The target is mitochondrial elongation factor Ts (tsfm) from Dictyostelium discoideum: PTELVVQLRKKTQSPVQECKKALQASNNDMDGAIKWLLEKGKATAEKLKSRVSAEGIISVLVDSGSGKAVILEMNSETDFVSRGDIFRNLARDISKATLSNPISGGKLAENGILELDPTQVENIYPIKINITNEDGVAEEMTIKDSIVRIVSKLRENIVIRRASFIQPLNNNNNNSKSYISSYAHDSTSEKKDVGRLGSIVQFEYQGDCNNMNSLKEFANQLAIHIVSNSPSVVTVNDIPSSVLEECKNNNKNPESLYDDMVLYEQSYMYSPDHSVKQYLEILSEKLGIKNLSVKTFRRYAIGETAERV

The starting binder is a nanobody (VHH): QLQLVESGGGLVQAGGSMRLSCAASGTFSSHAMGWHRQAPGKQRELVARIYAGSFDYDDSVKGRFTISRDNTKNTVYLQMNSLKVEDTAVYYCAAGEYEGHNSGWEYDYWGQGTQVTVSS

A model of the two together, with the target as the first chain:
């Protein structure tokens, strides 16, 4: 029994008391005990689902080769868990699996970004995870099952709150080129791929860029600008009509929305004498390209209201 | 059975630094680990704890102490900087099961303790 408990704990990373119960319930059959613990983990995850999970991280990932990107919010109950490597690595692995597999389900927003259904993200297979975050063998499973496994280890509810996906441009015949940048703000991480704030940005342009390093630098800086200045739409024409009607009904000048909501109208953080729109025009000319523009973006922040539309 | 042995304690002047080590006799990579201390006449108190790559500190040592873990050596460390006379205590390493952050730190295994004395 003691040797079996040690073996079961190593294999499953379950508490000693639960390993003892599993072996008792299974007459010391190792395979039966593993199954018992899996079903217990599913029951535990179901019990914890109702807990409020307001802490978390934002994960961003760009696949430059395929022209895709994802931004994902994953929540935990405490910042102790969300600061931990196991939680953060799960978010990274989920983002990687989301980019590497066909996307089923999603609502196309006006700006062309796909808003993914968290339930459909959970159904993606495979994700490869190392549950111990150490020398273990990576295991393939659905994202849903990976969350169940990690919840049973971390003992907190973990949810995918939302995710957005940038698709490759669908205009191969019009000579448009694209570039995608991302940024995650985290004072404790060097990689800038997870944090409490994040953005993904898709650019479009025509022509041959004479200095790709400058374009990449600007793209990265604009992702930071978006995190810092919280726009919600790219141009004035993208402001939802419902927002304009609310402004009118409250006797407000619609131009009062521009600096708060409209990316192109904001003063550019890295060149404040210019709006973002003006700077795109200047940079387009300097790089020898045409119509450098932001096709779409998404910004996420932990703690912002889910009621925003 | 997991056995824990602390080392690295001793006498140090205020403002100085010291590193405590806790060596384990077996694999502890899946255990919650903590450092506790007990000053003369006081109850034992948590100093720092670590689980699954996440760590937490008592407010009295935050910014001055750092807990870390080397699973290849089965060792957990406590780096203590900017030491104060009130840090004088016997420091204990502890290991156990994790039952959740807010109420689930249970320690089944304790070391013998190592004395840390901070002189003015």
């Amino acid at each position: 029994p003691t040797e079996l408990v040690v073996q079961l704990r190593k294999k499953t990373q379950s508490p000693v008391q639960e390993c003892k119960k599993a072996l008792q319930a299974s007459n010391n059959d190792m395979d039966g005990a593993i199954k018992w613990l899996l079903e217990k983990g599913k029951a535990t995850a179901e019990k914890l689902k109702s807990r409020v999970s307001a802490e978390g991280i934002i994960s961003v990932l760009v696949d430059s080769g395929s022209g895709k990107a994802v931004i994902l919010e994953m929540n935990s109950e405490t910042d102790f868990v969300s600061r931990g490597d196991i939680f953060r690595n799960l978010a990274r692995d989920i983002s990687k699996a989301t980019l590497s597999n066909p996307i089923s389900g999603g609502k196309l927003a006006e700006n062309g970004i796909l808003e993914l259904d968290p339930t459909q993200v959970e159904n993606i297979y495979p994700i490869k995870i190392n549950i111990t975050n150490e020398d273990g063998v990576a295991e393939e499973m659905t994202i849903k099952d990976s969350i169940v496994r990690i919840v049973s280890k971390l003992r907190e509810n973990i949810v995918i709150r939302r995710a957005s996906f940038i698709q490759p441009l669908n205009n191969n015949n019009n000579n448009s080129k694209s570039y995608i940048s991302s940024y995650a703000h985290d004072s404790t991480s060097e990689k800038k791929d997870v944090g409490r704030l994040g953005s993904i940005v898709q650019f479009e342009y025509q022509g041959d860029c004479n200095n790709m390093n400058s374009l990449k630098e600007f793209a990265n800086q604009l992702a930071i600008h978006i995190v810092s200045n919280s726009p919600s739409v790219v141009t004035v024409n993208d402001i939802p009509s419902s927002v304009l009607e609310e402004c009118k009904n409250n006797n407000k000048n619609p131009e009062s929305l521009y600096d708060d909501m409209v990316l192109y109208e904001q003063s550019y953080m890295y060149s404040p004498d210019h709006s973002v729109k003006q700077y795109l025009e200047i940079l387009s000319e300097k790089l020898g390209i045409k119509n450098l523009s932001v096709k779409t973006f998404r910004r996420y922040a932990i703690g912002e209201t889910a009621e925003r539309v | 059975q997991l056995q824990l042995v602390e080392s690295g304690g001793g006498l140090v002047q205020a403002g100085g630094s010291m590193r405590l080590s806790c060596a384990a006799s077996g694999t502890f990579s899946s255990h919650a680990m903590g450092w506790h201390r007990q000053a003369p006449g006081k109850q034992r108190e948590l100093v720092a704890r670590i689980y699954a790559g996440s760590f937490d500190y008592d407010d009295s040592v935050k910014g001055r102490f750092t807990i870390s873990r080397d699973n290849t050596k089965n060792t957990v460390y406590l780096q203590m900087n900017s030491l104060k006379v009130e840090d004088t205590a016997v420091y204990y390493c502890a290991a156990g099961e994790y039952e959740g952050h807010n109420s689930g730190w249970e320690y089944d295994y304790w070391g013998q303790g190592t004395q840390v004395t901070v002189s003015s």

The site includes the target's hydrophobic Phe80, Ile86 and Leu154 and basic Arg9, Arg83 and Lys153, all in helices, along with loop residues Pro15, Thr78, Glu134 and Arg155. Numbering is sequential along each chain, and residues below belong to the binder unless assigned to the target. Nothing here is measured: all structures and outcomes are computed predictions.

Step 1 puts serine in place of Ala52, a CDR2 residue resting against target Ile86. In a word, predicted binding is better than at the start, and this variant becomes the current lead. Ser52 keeps that packing and hydrogen-bonds to the backbone of target Asp85 and Ile86. A small hydroxyl probably suits this exposed backbone, outweighing losses elsewhere, such as the hydrogen bond from Tyr51 to target Lys153.

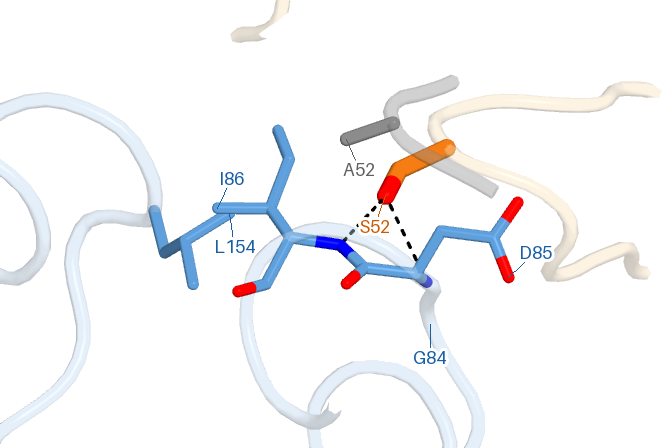
Serine (orange) in place of Ala52 (gray), with target Gly84, Asp85, Ile86 and Leu154 (blue). Each close-up shows one of several predicted models, with close polar atoms joined by dashes; only those that persist from model to model count as bonds in the text.

Step 2 puts arginine in place of Gly100, which grazes target Leu154 and Arg155 from CDR3. The replacement greatly weakens predicted binding, and the current lead stays. No reliable pose emerges, but a long, positive side chain may be crowded here or repelled by target Arg155.

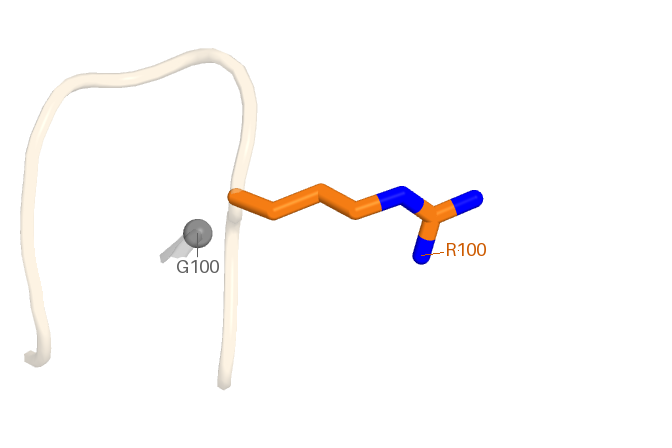
Arginine in place of Gly100, with the old binder laid onto the new pose.

Step 3 tries lysine in place of Asp108, a CDR3 residue with no consistent target contact. Predicted binding trails far behind that of the current lead, so aspartate stays. The pose is uncertain and contacts do not explain the loss; reversing the charge might disturb the loop or disfavor approach to a basic site.

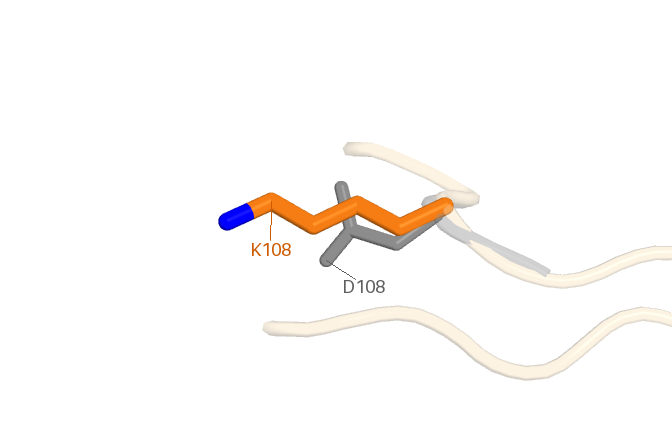
Lysine in place of Asp108, with the old binder laid onto the new pose.

Step 4 puts tyrosine in place of Glu97 and alanine in place of His101, CDR3 residues that touch target Pro15 and Phe80, respectively. The binder's modelled hold is much weaker than the current lead's, and both are dropped. The binder cannot be placed reliably. Losing either the negative charge or the ring against target Phe80 could be responsible.

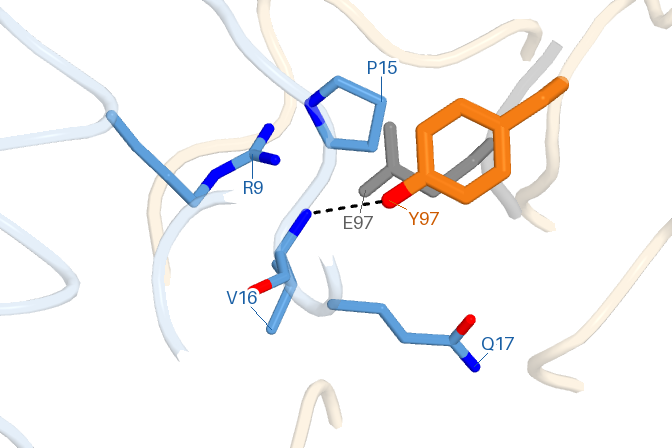
Tyrosine in place of Glu97, with target Arg9, Pro15, Val16 and Gln17.

Step 5 combines tyrosine in place of Ser52, which bonds to the backbone of target Asp85 and Ile86, with tryptophan in place of His101, beside target Phe80. The pair is expected to make a far looser binder than the current lead and is set aside. There is no dependable pose; either larger side chain may overfill its space.

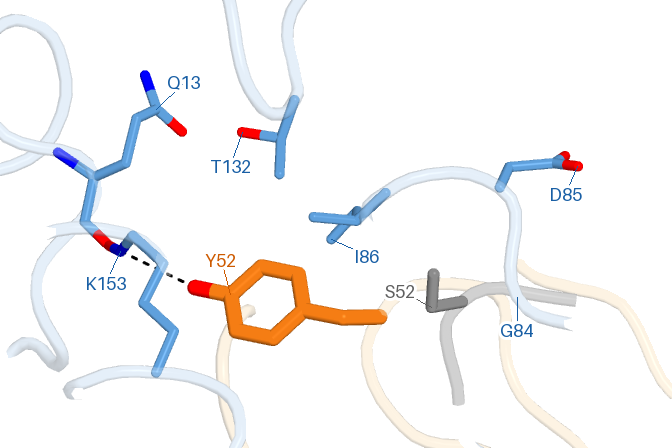
Tyrosine in place of Ser52, with target residues including Gly84, Asp85 and Ile86.

Step 6 puts threonine in place of CDR2's Phe55, whose backbone bonds to target Arg83, and tyrosine in place of His101, against target Phe80. Afterward, the binder is predicted to hold on more tightly than the current lead, and both replacements carry forward. Thr55 keeps the backbone bond, Tyr101 lies against target Thr78 and Phe80, and Glu99 forms a salt bridge with target Arg155. Broader aromatic packing may help, though neither replacement is tested alone.

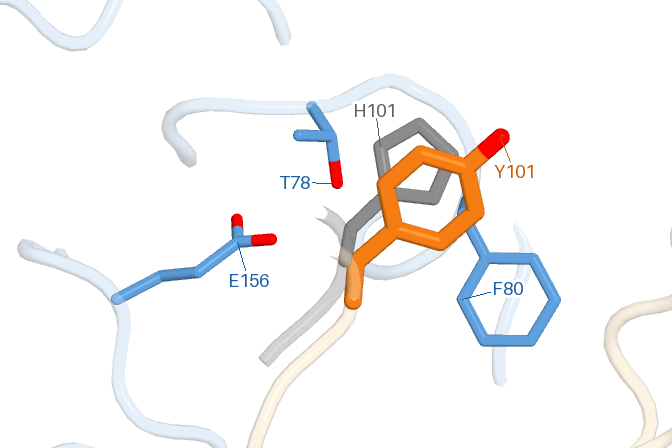
Tyrosine in place of His101, with target Thr78, Phe80 and Glu156.

Step 7 introduces tryptophan in place of CDR1's His31, which skims target Arg9; phenylalanine in place of CDR2's Tyr51, which contacts target Phe80 and Ile86; and valine in place of Ser52, the partner of target Asp85 and Ile86. In short, the prediction is far worse, and the current lead stands. Trp31 meets target Arg9 and Val16, Phe51 touches target Phe80, Lys153 and Leu154, and Val52 keeps the packing but loses serine's hydrogen bonds. Glu99 also loses its salt bridge. The added hydrophobic contact apparently cannot repay the lost polar bonds.

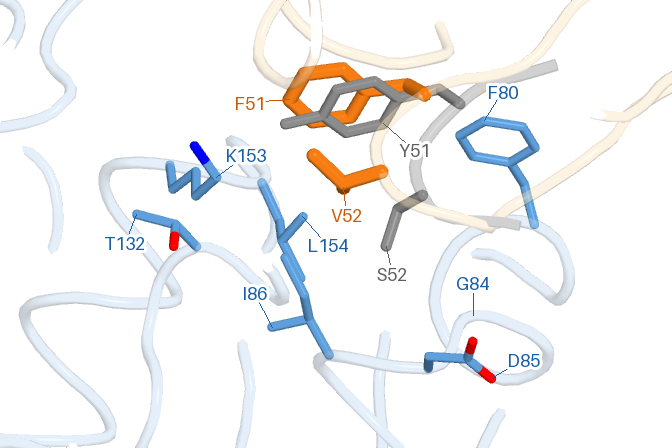
Valine in place of Ser52 and phenylalanine in place of Tyr51, with target residues including Phe80, Ile86 and Leu154.

Step 8 puts valine in place of CDR3's Tyr98, which lies against target Phe80 and Leu154, and glutamate in place of Tyr101, which touches target Thr78 and Phe80. Together they sharply weaken computed binding, so the current lead keeps both tyrosines. No trustworthy pose results, plausibly because two rings are stripped from a hydrophobic patch.

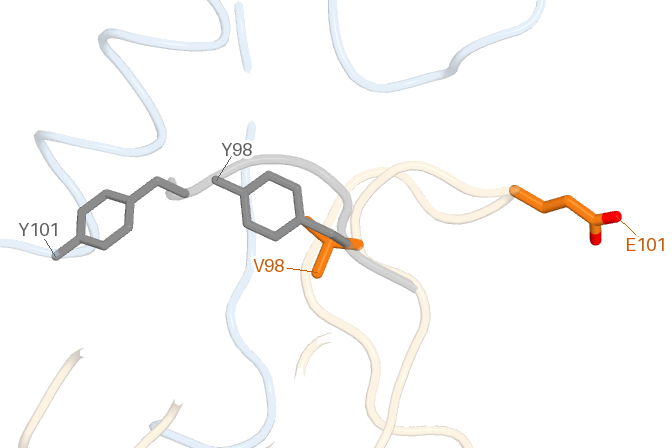
Valine in place of Tyr98 and glutamate in place of Tyr101, with the old binder laid onto the new pose.

Step 9 tries histidine in place of Tyr51, beside target Phe80 and Ile86, and phenylalanine in place of Thr55, whose backbone bonds to target Arg83. Predicted binding falls far short of the current lead's, and neither is kept. The pose is unresolved. Since earlier leads tolerate Phe55, the smaller, more polar ring at 51 is the likelier cause, though it is not isolated.

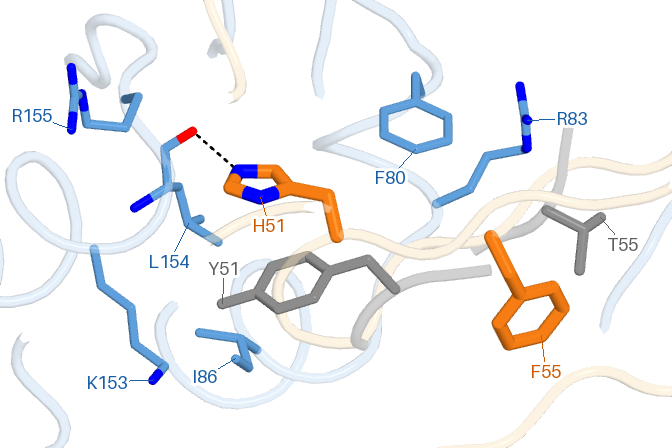
Histidine in place of Tyr51 and phenylalanine in place of Thr55, with target residues including Phe80, Arg83 and Ile86.

Step 10 puts asparagine in place of CDR1's Ser29, which brushes target Asn133, and phenylalanine in place of Tyr101, against target Thr78 and Phe80. The modelled hold is essentially unchanged, and the current lead remains. Asn29 settles against target Asn133, while Phe101 retains only target Phe80. The ring at 101 may matter more than its hydroxyl, unless the two replacements offset each other.

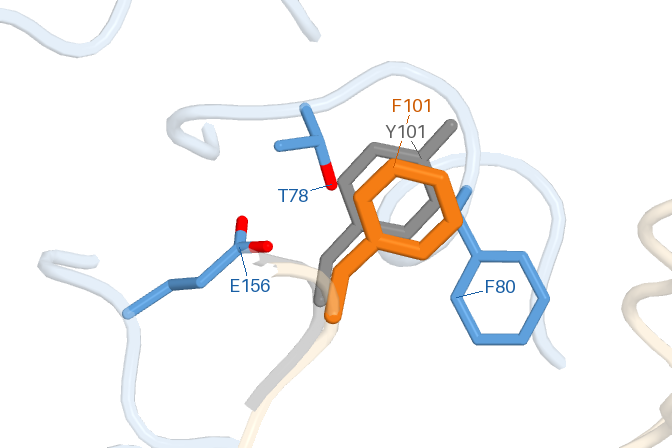
Phenylalanine in place of Tyr101, with target Thr78, Phe80 and Glu156.

Step 11 puts aspartate in place of Ser30 and tyrosine in place of His31, CDR1 residues that respectively hydrogen-bond to and graze target Arg9. It also puts methionine in place of Glu99, CDR3's salt-bridge partner for target Arg155. The set is expected to make a slightly tighter binder and becomes the current lead. Asp30 forms a salt bridge with target Arg9, Tyr31 makes no lasting contact, and Met99 hardly reaches target Arg155. The new charge pair may compensate for the lost one, but the contributions cannot be separated.

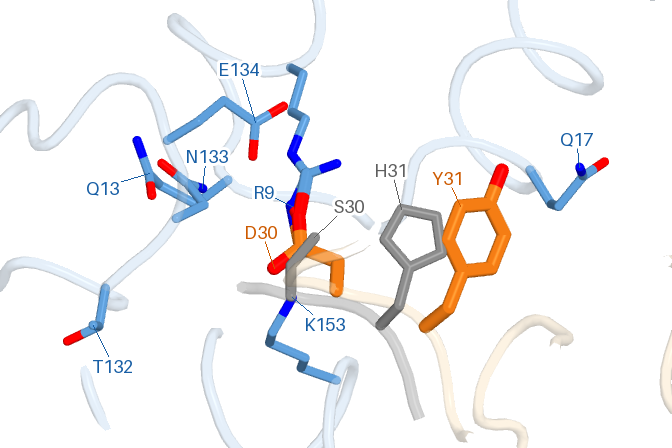
Aspartate in place of Ser30 and tyrosine in place of His31, with target residues including Arg9, Glu134 and Lys153.

Step 12 introduces tyrosine in place of CDR1's Thr27, lightly touching target Glu134; valine in place of Thr55, backbone-bonded to target Arg83; and glutamine in place of Gly100, skirting target Leu154 and Arg155. Afterward, the binder is predicted to hold on far more loosely than the current lead, and all three are dropped. No clear pose emerges. As in step 2, the loop may need glycine's small size or flexibility, although the other replacements could contribute.

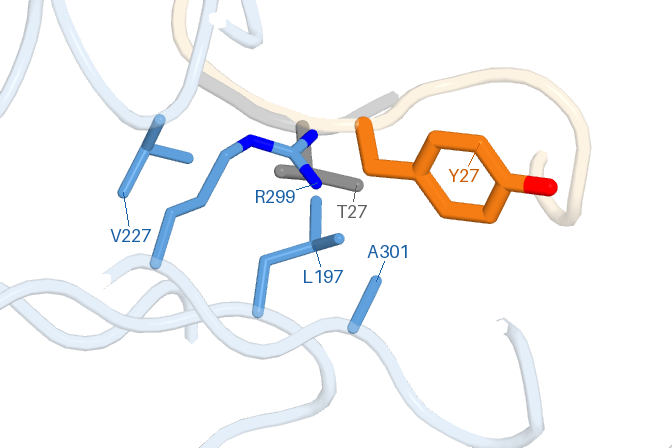
Tyrosine in place of Thr27, with the old binder laid onto the new pose and target Leu197, Val227, Arg299 and Ala301 drawn.

Step 13 puts valine in place of Ser52, bonded to target Asp85 and Ile86, and tryptophan in place of Met99, at the edge of target Arg155. In a word, predicted binding is worse, and the current lead stays. Trp99 spreads over target Pro15, Glu18 and Arg155, but Val52 lacks serine's hydrogen bonds and Tyr51 leaves target Phe80 and Ile86. This again suggests a preference for serine at 52, though valine is never tried alone.

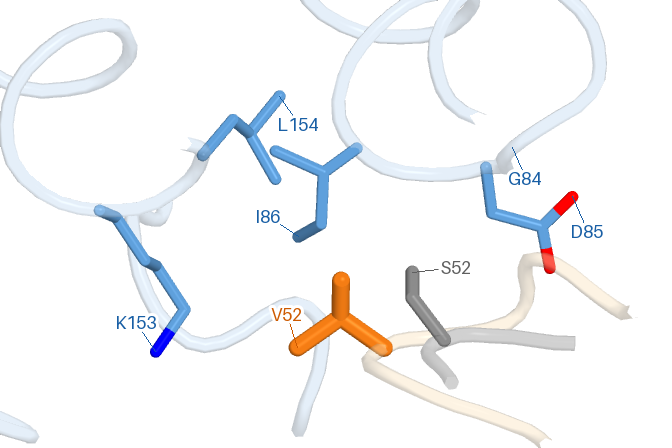
Valine in place of Ser52, with target residues including Gly84, Asp85 and Ile86.

Step 14 tries glutamate in place of Asp30, which pairs with target Arg9. It has little effect on predicted binding, so the current lead keeps aspartate. Glu30 rests against target Arg9 and forms a salt bridge with target Lys153, but approaches the like charge of target Glu134. The gains and losses seem to cancel.

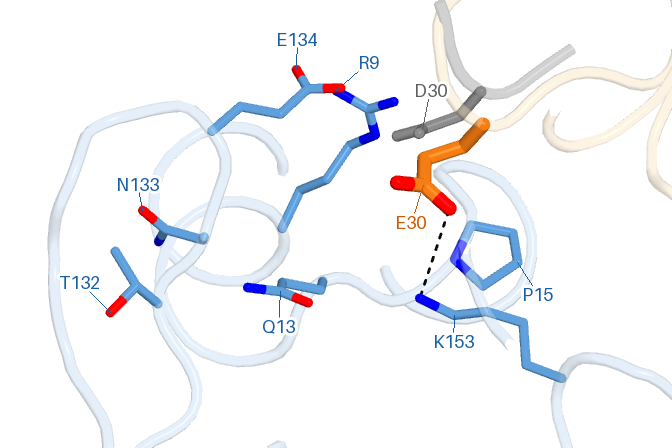
Glutamate in place of Asp30, with target residues including Arg9, Glu134 and Lys153.

The best design overall comes from step 11 and is predicted to bind far better than the start. It carries the replacements Asp30, Tyr31, Ser52, Thr55, Met99 and Tyr101: QLQLVESGGGLVQAGGSMRLSCAASGTFSDYAMGWHRQAPGKQRELVARIYSGSTDYDDSVKGRFTISRDNTKNTVYLQMNSLKVEDTAVYYCAAGEYMGYNSGWEYDYWGQGTQVTVSS

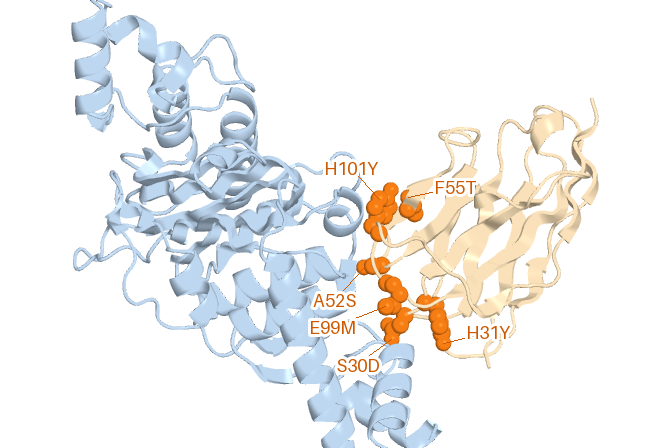
The final complex, with the target pale blue, the binder pale orange and side chains that differ from the start as orange spheres.

The predictions favor aromatic side chains around target Phe80, supplied by Tyr51, Tyr98, the unvaried Trp105, and tyrosine or phenylalanine at 101. They favor a small hydrogen-bonding serine at 52, against the backbone of target Asp85 and Ile86, while Ser54 and the backbone of Thr55 engage target Arg83. More tentatively, either acidic residue suits position 30, near target Arg9 and Lys153. They disfavor long side chains in place of Gly100, lysine at 108, and combinations that remove rings from around target Phe80 or trade Ser52's hydrogen bonds for hydrophobic bulk.